Student: The target is the bacterial sporulation initiation inhibitor protein Soj: MRIIAVLNQKGGVGKTSTAVNLGGALARQDRRVLLLDLDPQAHLTYSLGIMAHELPRTMGAALMRECPLDAVTMEVGPLKVVPASVALAGTEVDLASATDRETRLRDALSRARDYDFAIIDCPPNLGMLTLNAMVAAGELLVPVQPEFLALQSLGKLMETVKAIREGWNPDLALSGILMTRYQRTRKLNREIRRKIKDYFGDALLETTIRDNISLAEAPSFGKDIFTYKPRSHGAADYRNLALELLRRGAP

The starting minibinder is: MIVEMKLKDFEKYQKEVEKEVKERYKKGKMSKKSALSVIIFLRLVSLYVQENGTVEFNLDILKKLIKN

Co-folded model of the target and the binder:
Amino acid sequence: MRIIAVLNQKGGVGKTSTAVNLGGALARQDRRVLLLDLDPQAHLTYSLGIMAHELPRTMGAALMRECPLDAVTMEVGPLKVVPASVALAGTEVDLASATDRETRLRDALSRARDYDFAIIDCPPNLGMLTLNAMVAAGELLVPVQPEFLALQSLGKLMETVKAIREGWNPDLALSGILMTRYQRTRKLNREIRRKIKDYFGDALLETTIRDNISLAEAPSFGKDIFTYKPRSHGAADYRNLALELLRRGAP
Amino acid sequence: MIVEMKLKDFEKYQKEVEKEVKERYKKGKMSKKSALSVIIFLRLVSLYVQENGTVEFNLDILKKLIKN
């Protein structure tokens, strides 16, 4: 099973859209996909039409060893989803003093072996939840906009990756830097991409995600991009992302 | 308790906490895992700078990481 954690430096730069639509693309390549929402704001959960506030148990229950993951896993079309809720913020506080606090998600996923891919939508700023994702994952997928500070932010992330490799997860790799809202006609976009390529080499993915209104609209209908607008540029871009990750294989 | 501070102030705080945690580890008063958890938590906080130039973190989480 390939476990991919999706994280970025700023909310709204494609983290949730990437988790949902990469999952949707992989499922349409006949892969068994588990999506995990690890964000207390539950953006992935709501993006798939699940009313997180109505659920009695979600991701937090599994992290606290109150149930297995499959007890809180839901079906949405071809996808399996472990939803989040706002309760996950309180779970993070409780987790900080729990036994095996850094490995809870890895242990829970070790029992969920019926999947080819697990894709974790990480929270932007909650620390312990992101640590659990990075300890569980083999691969980090990092959506970045072509912005002046993107390289500095990726550099800081690599310092954290090295520390996690030394402490809990020697197999963790930054295997995918995904340029989002990329406009190849803009000089600054090309320059920033070139600098990322020079420093990170093959971790920079060939695929870019174009700015596309259909990607922003799809969550309002509880749909992935392939259900919402299958012929959009957004659908083509996420299909290309899935094909690229399948070609590269696990690191 | 959620704490908010400017990134520059946080980086000074982070440096001081990391120094103390490393000293406690060297003196055998803190495990390697607990020291790494604190360091990683603080590094993750510094990754998510808000538009107003500040970072946010839950001080209760940090205290629990240091205590355990």

Every structure and outcome here is a prediction, with no measurement behind it. How does L36I+F41N fare?

Tutor: It ranks far worse than its parent, the starting design. Binder position 36 still touches target Trp168, while Asn41 keeps phenylalanine's contact with target Gly127 and adds a hydrogen bond to the Met128 backbone. That may not repay losing the aromatic ring, and binder Arg43 also loses its bond to the backbone of target Glu159.

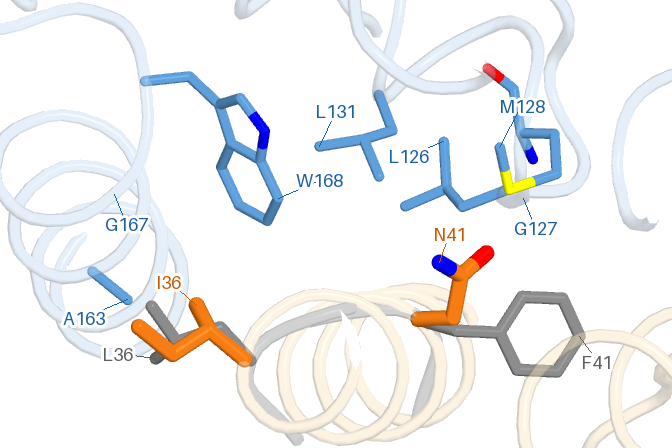
F41N and L36I, with old side chains gray, new ones orange, and target residues including Gly127, Met128 and Trp168 blue. Each close-up shows one of several predicted models, with close polar atoms joined by dashes; the description keeps to bonds found in a majority of the models.

Student: What about L36F+L47F?

Tutor: Computed binding goes down sharply. The parent's Leu36 rests on target Trp168, and its Leu47 on target Lys156 and Leu157. The candidate cannot be placed reliably, so crowding by the rings is only a guess.

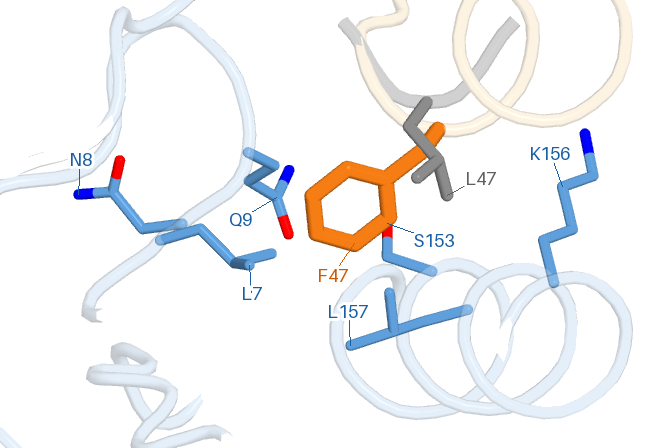
L47F beside target Gln9, Lys156 and Leu157.

Student: And R43Q+Y48D?

Tutor: It ranks about the same, so the parent stays. Binder Gln43 hydrogen-bonds to target Thr160 instead of Glu159. Asp48 gives up tyrosine's packing against target Gln9 and Pro124 and only grazes that region, suggesting the ring is dispensable.

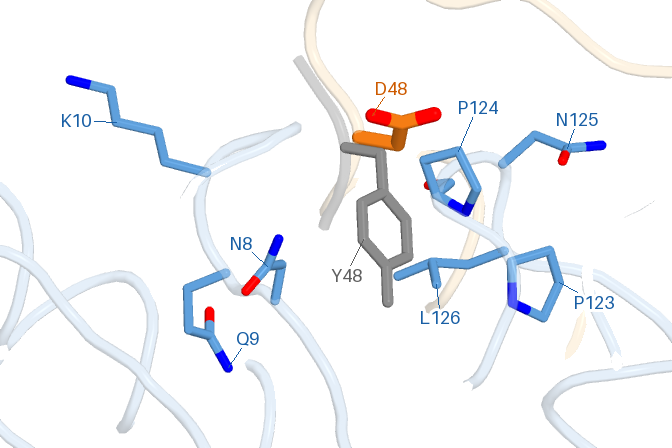
Y48D near target Gln9, Pro124 and Asn125.

Student: What does L47V+Y48M do?

Tutor: It underperforms in silico. Both positions keep their partners and add target Leu126, and binder Met48 also reaches target Asn8. The contacts don't explain the decline.

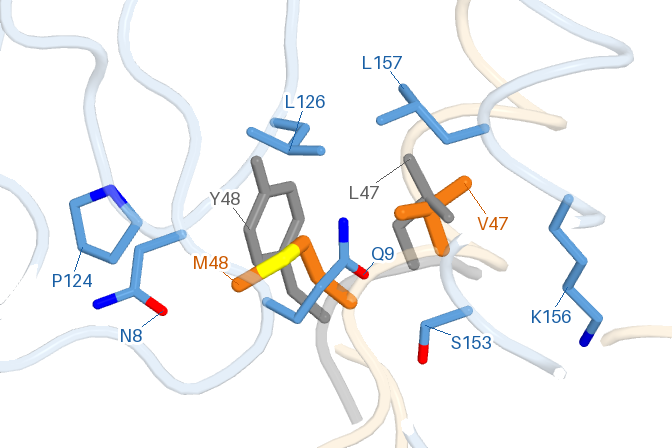
Y48M and L47V with target Pro124, Leu126 and Leu157.

Student: How about Y48F+I61K?

Tutor: This pair is expected to hurt badly, and no dependable pose emerges. The parent's Tyr48 loses just its hydroxyl, but Ile61, which lies against target Glu92, Val93 and Ala96, becomes charged. That patch may need a nonpolar partner.

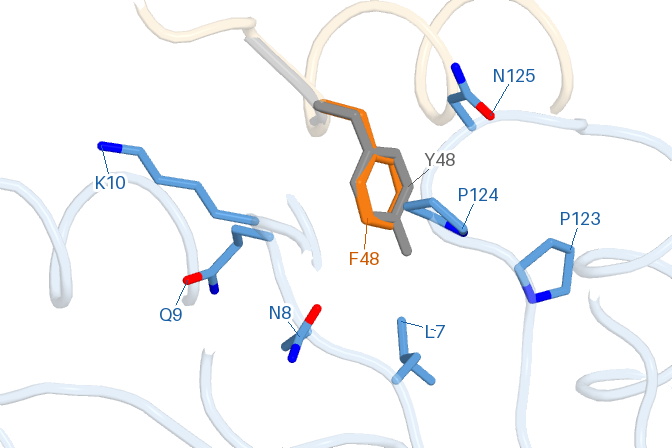
Y48F overlaid on the parent's pose, near target Gln9 and Pro124.

Student: What happens with K33L+Y48N?

Tutor: Computed binding is essentially unchanged, and neither swap is kept. Binder Leu33 retains lysine's contact with target Trp168 and adds Gly167. Asn48 replaces ring packing with hydrogen bonds to target Asn125 and the Pro124 backbone, possibly an even trade.

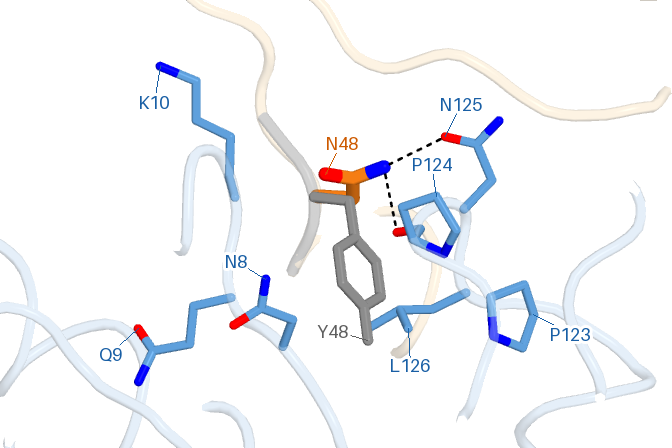
Y48N beside target Pro124, Asn125 and Leu126.

Student: And S34Y+I40M?

Tutor: It ranks far worse. Binder Tyr34 leans on target Arg101, which serine only brushes. Along the same helix, Met40 keeps target Ala163, Ile164 and Trp168 but exchanges Leu131 for Thr160, and binder Arg43 loses its backbone bond. The longer chain may fit this hydrophobic patch poorly.

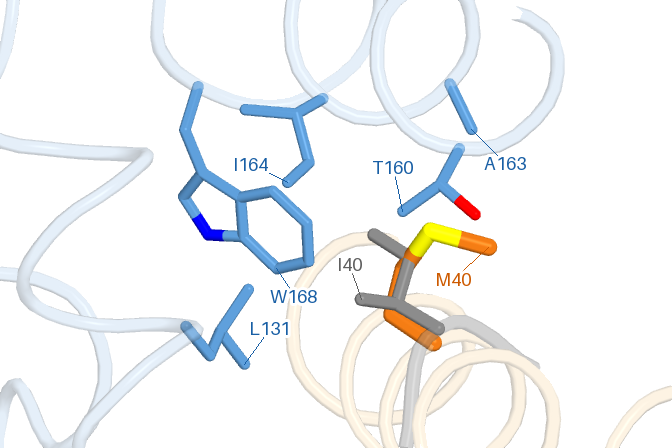
I40M among target Leu131, Thr160, Ile164 and Trp168.

Student: What comes of F41Y+L44R?

Tutor: It is predicted to impair binding severely, leaving no trustworthy placement. In the parent, Phe41 covers target Gly127, and Leu44 nestles among target Thr130, Leu131 and Thr160. Burying arginine's charge there is plausibly costly, though the added hydroxyl could contribute.

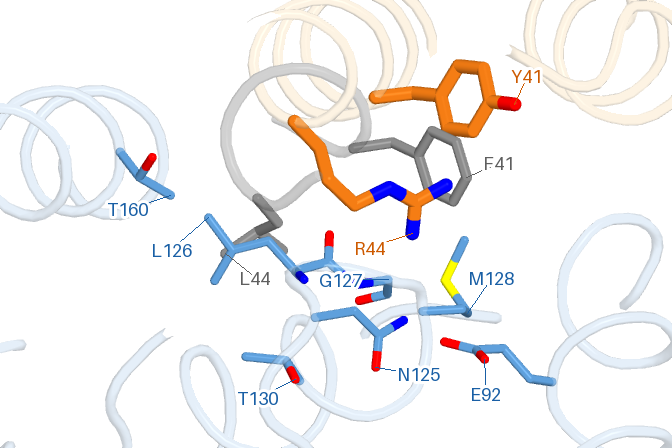
L44R and F41Y with target Gly127, Thr130 and Thr160.

Student: How does I40L+K64A compare?

Tutor: It underperforms heavily in silico. Binder Leu40 loses target Leu131, despite matching isoleucine in size. On the binder's third helix, Ala64 reaches only target Ala96, whereas lysine also spans Val93 and Ser97. Either loss could matter.

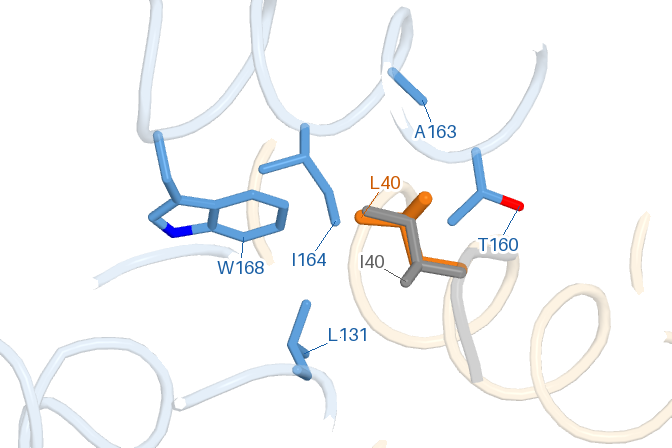
I40L near target Leu131, Ile164 and Trp168.

Student: What about L7E+I40V?

Tutor: It ranks better and becomes the parent. On the binder's first helix, Leu7 has no lasting target contact, but Glu7 forms a salt bridge with target Lys156. The smaller Val40 retains only target Ile164. The charge pair is an appealing explanation, but neither swap appears alone.

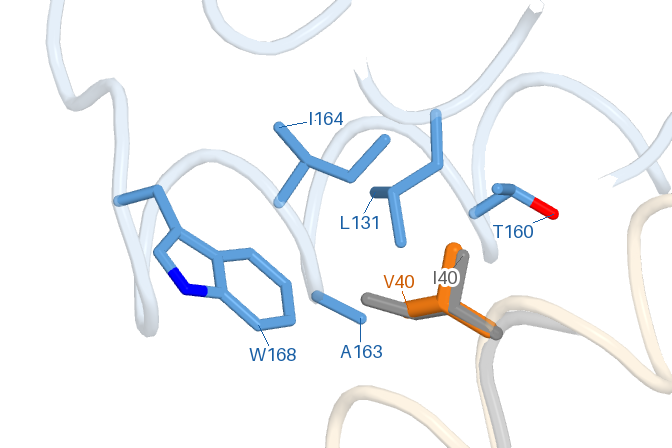
I40V facing target Leu131, Ile164 and Trp168.

Student: From that parent, what does V40L+K64Y do?

Tutor: Computed binding falls steeply, and the pose is uncertain. The swaps enlarge binder Val40 beside target Ile164 and put a rigid ring where flexible Lys64 lies along target Val93, Ala96 and Ser97. Either shape may fit badly.

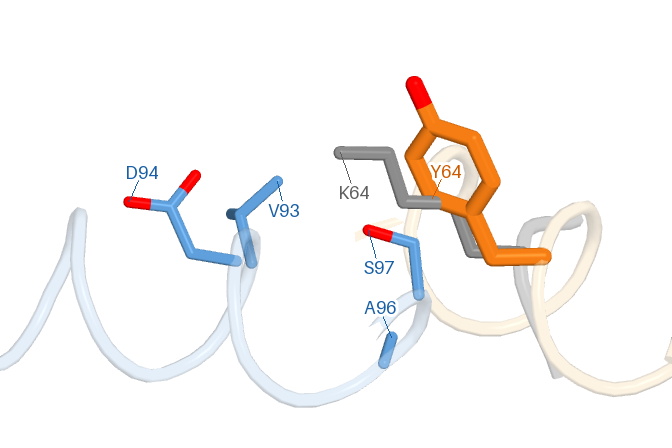
K64Y beside target Val93, Asp94, Ala96 and Ser97.

Student: And V40M+E56A?

Tutor: It ranks far worse, with no reliable arrangement to inspect. Binder Glu56 only skims target Asn125, so suspicion falls more on methionine replacing valine against target Ile164, which would echo the earlier Met40 candidate.

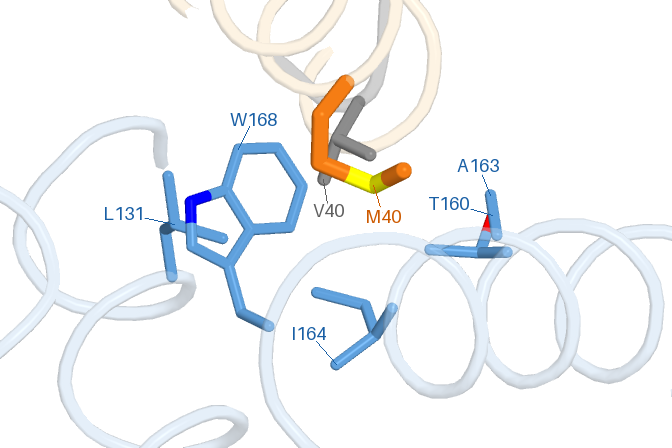
V40M among target Thr160, Ile164 and Trp168.

Student: How does L47F+K64R fare?

Tutor: It is expected to hurt. Binder Phe47 leaves target Lys156 and reaches target Leu7, Asn8, Gln9 and Ser153. Arg64 gains a salt bridge with target Asp94 and a bond to the Val93 backbone, but loses Ser97 and Arg101. These mixed changes offer no clear cause.

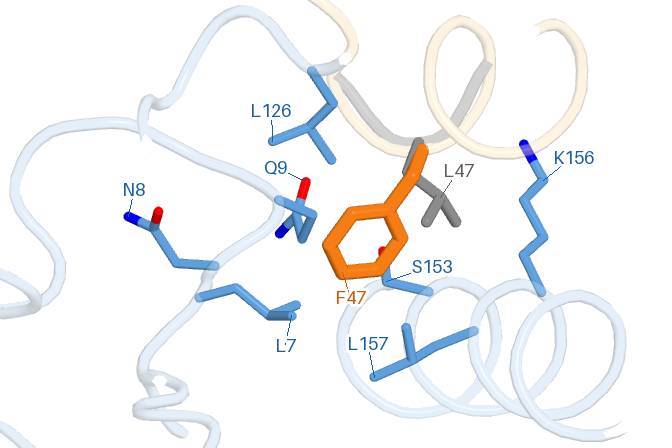
L47F with target Gln9, Leu126, Ser153 and Lys156.

Student: What of V40F+L65H?

Tutor: It is predicted to impair binding greatly, and the model cannot settle on a pose. Phenylalanine may crowd target Ile164, where valine sits. Histidine brings polarity where binder Leu65 lies against target Ala96, Arg101 and Met128.

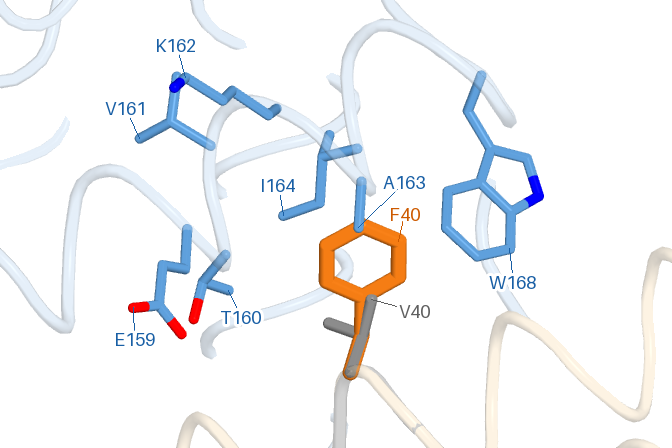
V40F overlaid on the parent's pose, near target Ala163, Ile164 and Trp168.

Student: And I61R+K64Q?

Tutor: Computed binding drops a long way, without a credible pose. Binder Ile61 and Lys64 both lie against target Val93 and Ala96 in the parent. As with lysine earlier, a charge at 61 may spoil that packing despite nearby target Glu92.

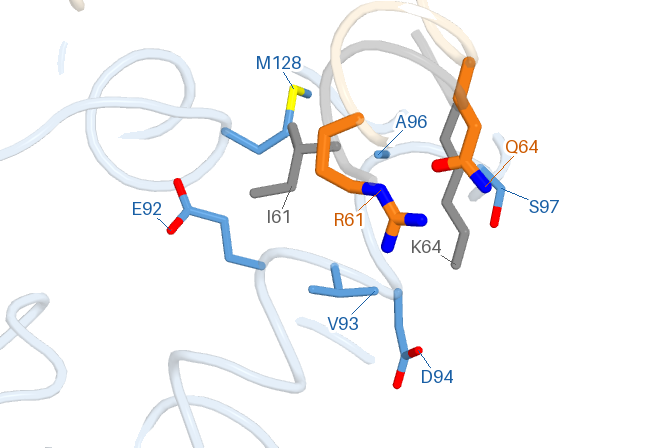
K64Q and I61R along target Glu92, Val93 and Ala96.

Student: What does K32N+K33L give?

Tutor: It ranks far worse. Binder Leu33 again adds target Gly167, but Asn32 loses lysine's salt bridge with target Glu166, and the bridge from binder Glu7 to target Lys156 disappears too. Since K33L also occurs in a neutral candidate, the lost charge pairs seem the likelier cause.

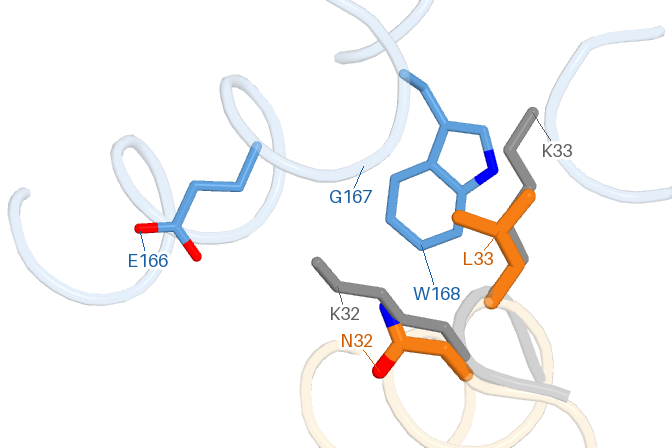
K33L and K32N beside target Glu166, Gly167 and Trp168.

Student: How about R43M+Y48N?

Tutor: It outperforms the parent in silico, and both swaps are kept. Binder Met43 trades arginine's backbone bond for packing along target Glu159, Thr160 and Ala163. Asn48 leaves tyrosine's target partners Lys10, Gly11 and Pro124 to hydrogen-bond with Asn125 and the Leu126 backbone. Elsewhere, binder Lys64 gains a salt bridge to target Asp94, while binder Lys32 loses its own. Y48N brings no gain alongside K33L, so the benefit may depend on Met43 or the changed parent.

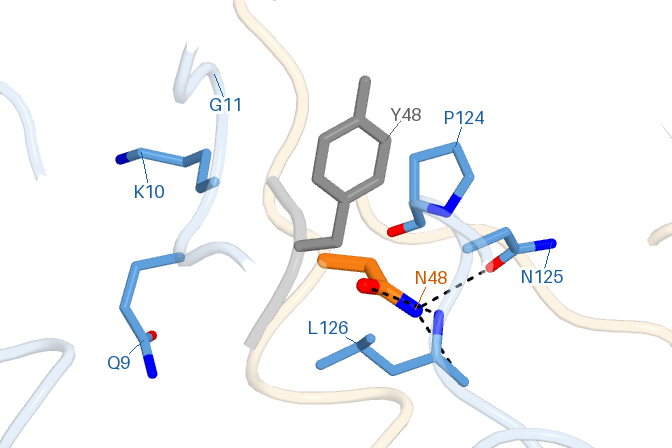
Y48N near target Pro124, Asn125 and Leu126.

Student: And S37L+N68Y?

Tutor: It ranks worse, so the parent stays. Binder Leu37 adds contact with target Arg101 and Leu131 but cannot make serine's hydrogen bond to Glu102. Tyr68 touches target Ser97, as asparagine does. The lost bond may outweigh the extra packing.

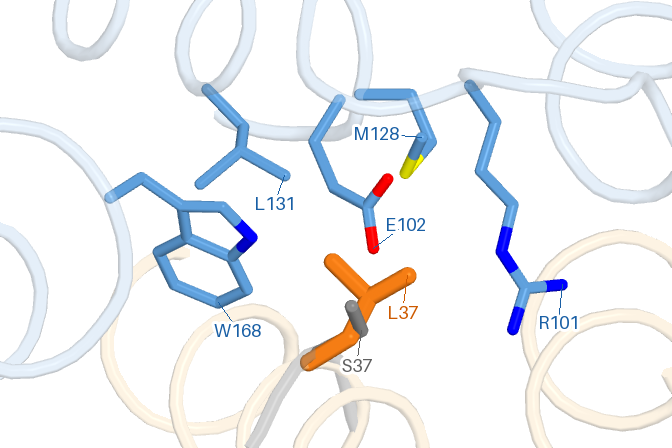
S37L among target Arg101, Glu102, Leu131 and Trp168.

Student: Which design comes out on top?

Tutor: The one carrying L7E+I40V+R43M+Y48N, which ranks far better than the start and has a confidently predicted interface. Its sequence is: MIVEMKEKDFEKYQKEVEKEVKERYKKGKMSKKSALSVIVFLMLVSLNVQENGTVEFNLDILKKLIKN

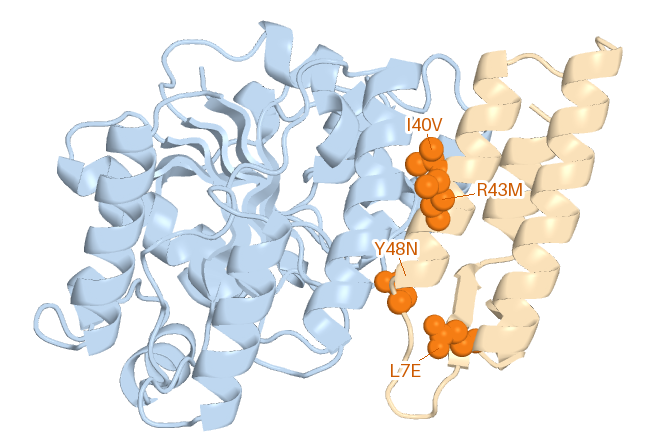
The final complex, with the target pale blue, the binder pale orange and the changed side chains as orange spheres.

Student: What does Soj want from a binder?

Tutor: The predictions favor a largely nonpolar face on the binder's second helix. Leu36 and Val40 meet target Trp168, with Val40 also on Ile164. Binder Phe41 covers target Gly127, Met43 lies along target Glu159, Thr160 and Ala163, and the leucines at 44 and 47 share target Leu126. On the third helix, they favor aliphatic Ile61 and Leu65 with a long, positive Lys64, around target Val93 and Ala96.

Polar side chains appear useful where they find partners: binder Glu7 with target Lys156, binder Ser37 with target Glu102, and binder Asn48 with target Asn125.

Because the swaps come in pairs, advice on any single position is an inference. Still, the predictions favor a compact, beta-branched residue at binder position 40 over leucine, methionine or phenylalanine. They also favor avoiding positive charges at 44 and 61, phenylalanine at 47, and replacements for Phe41 or Lys64.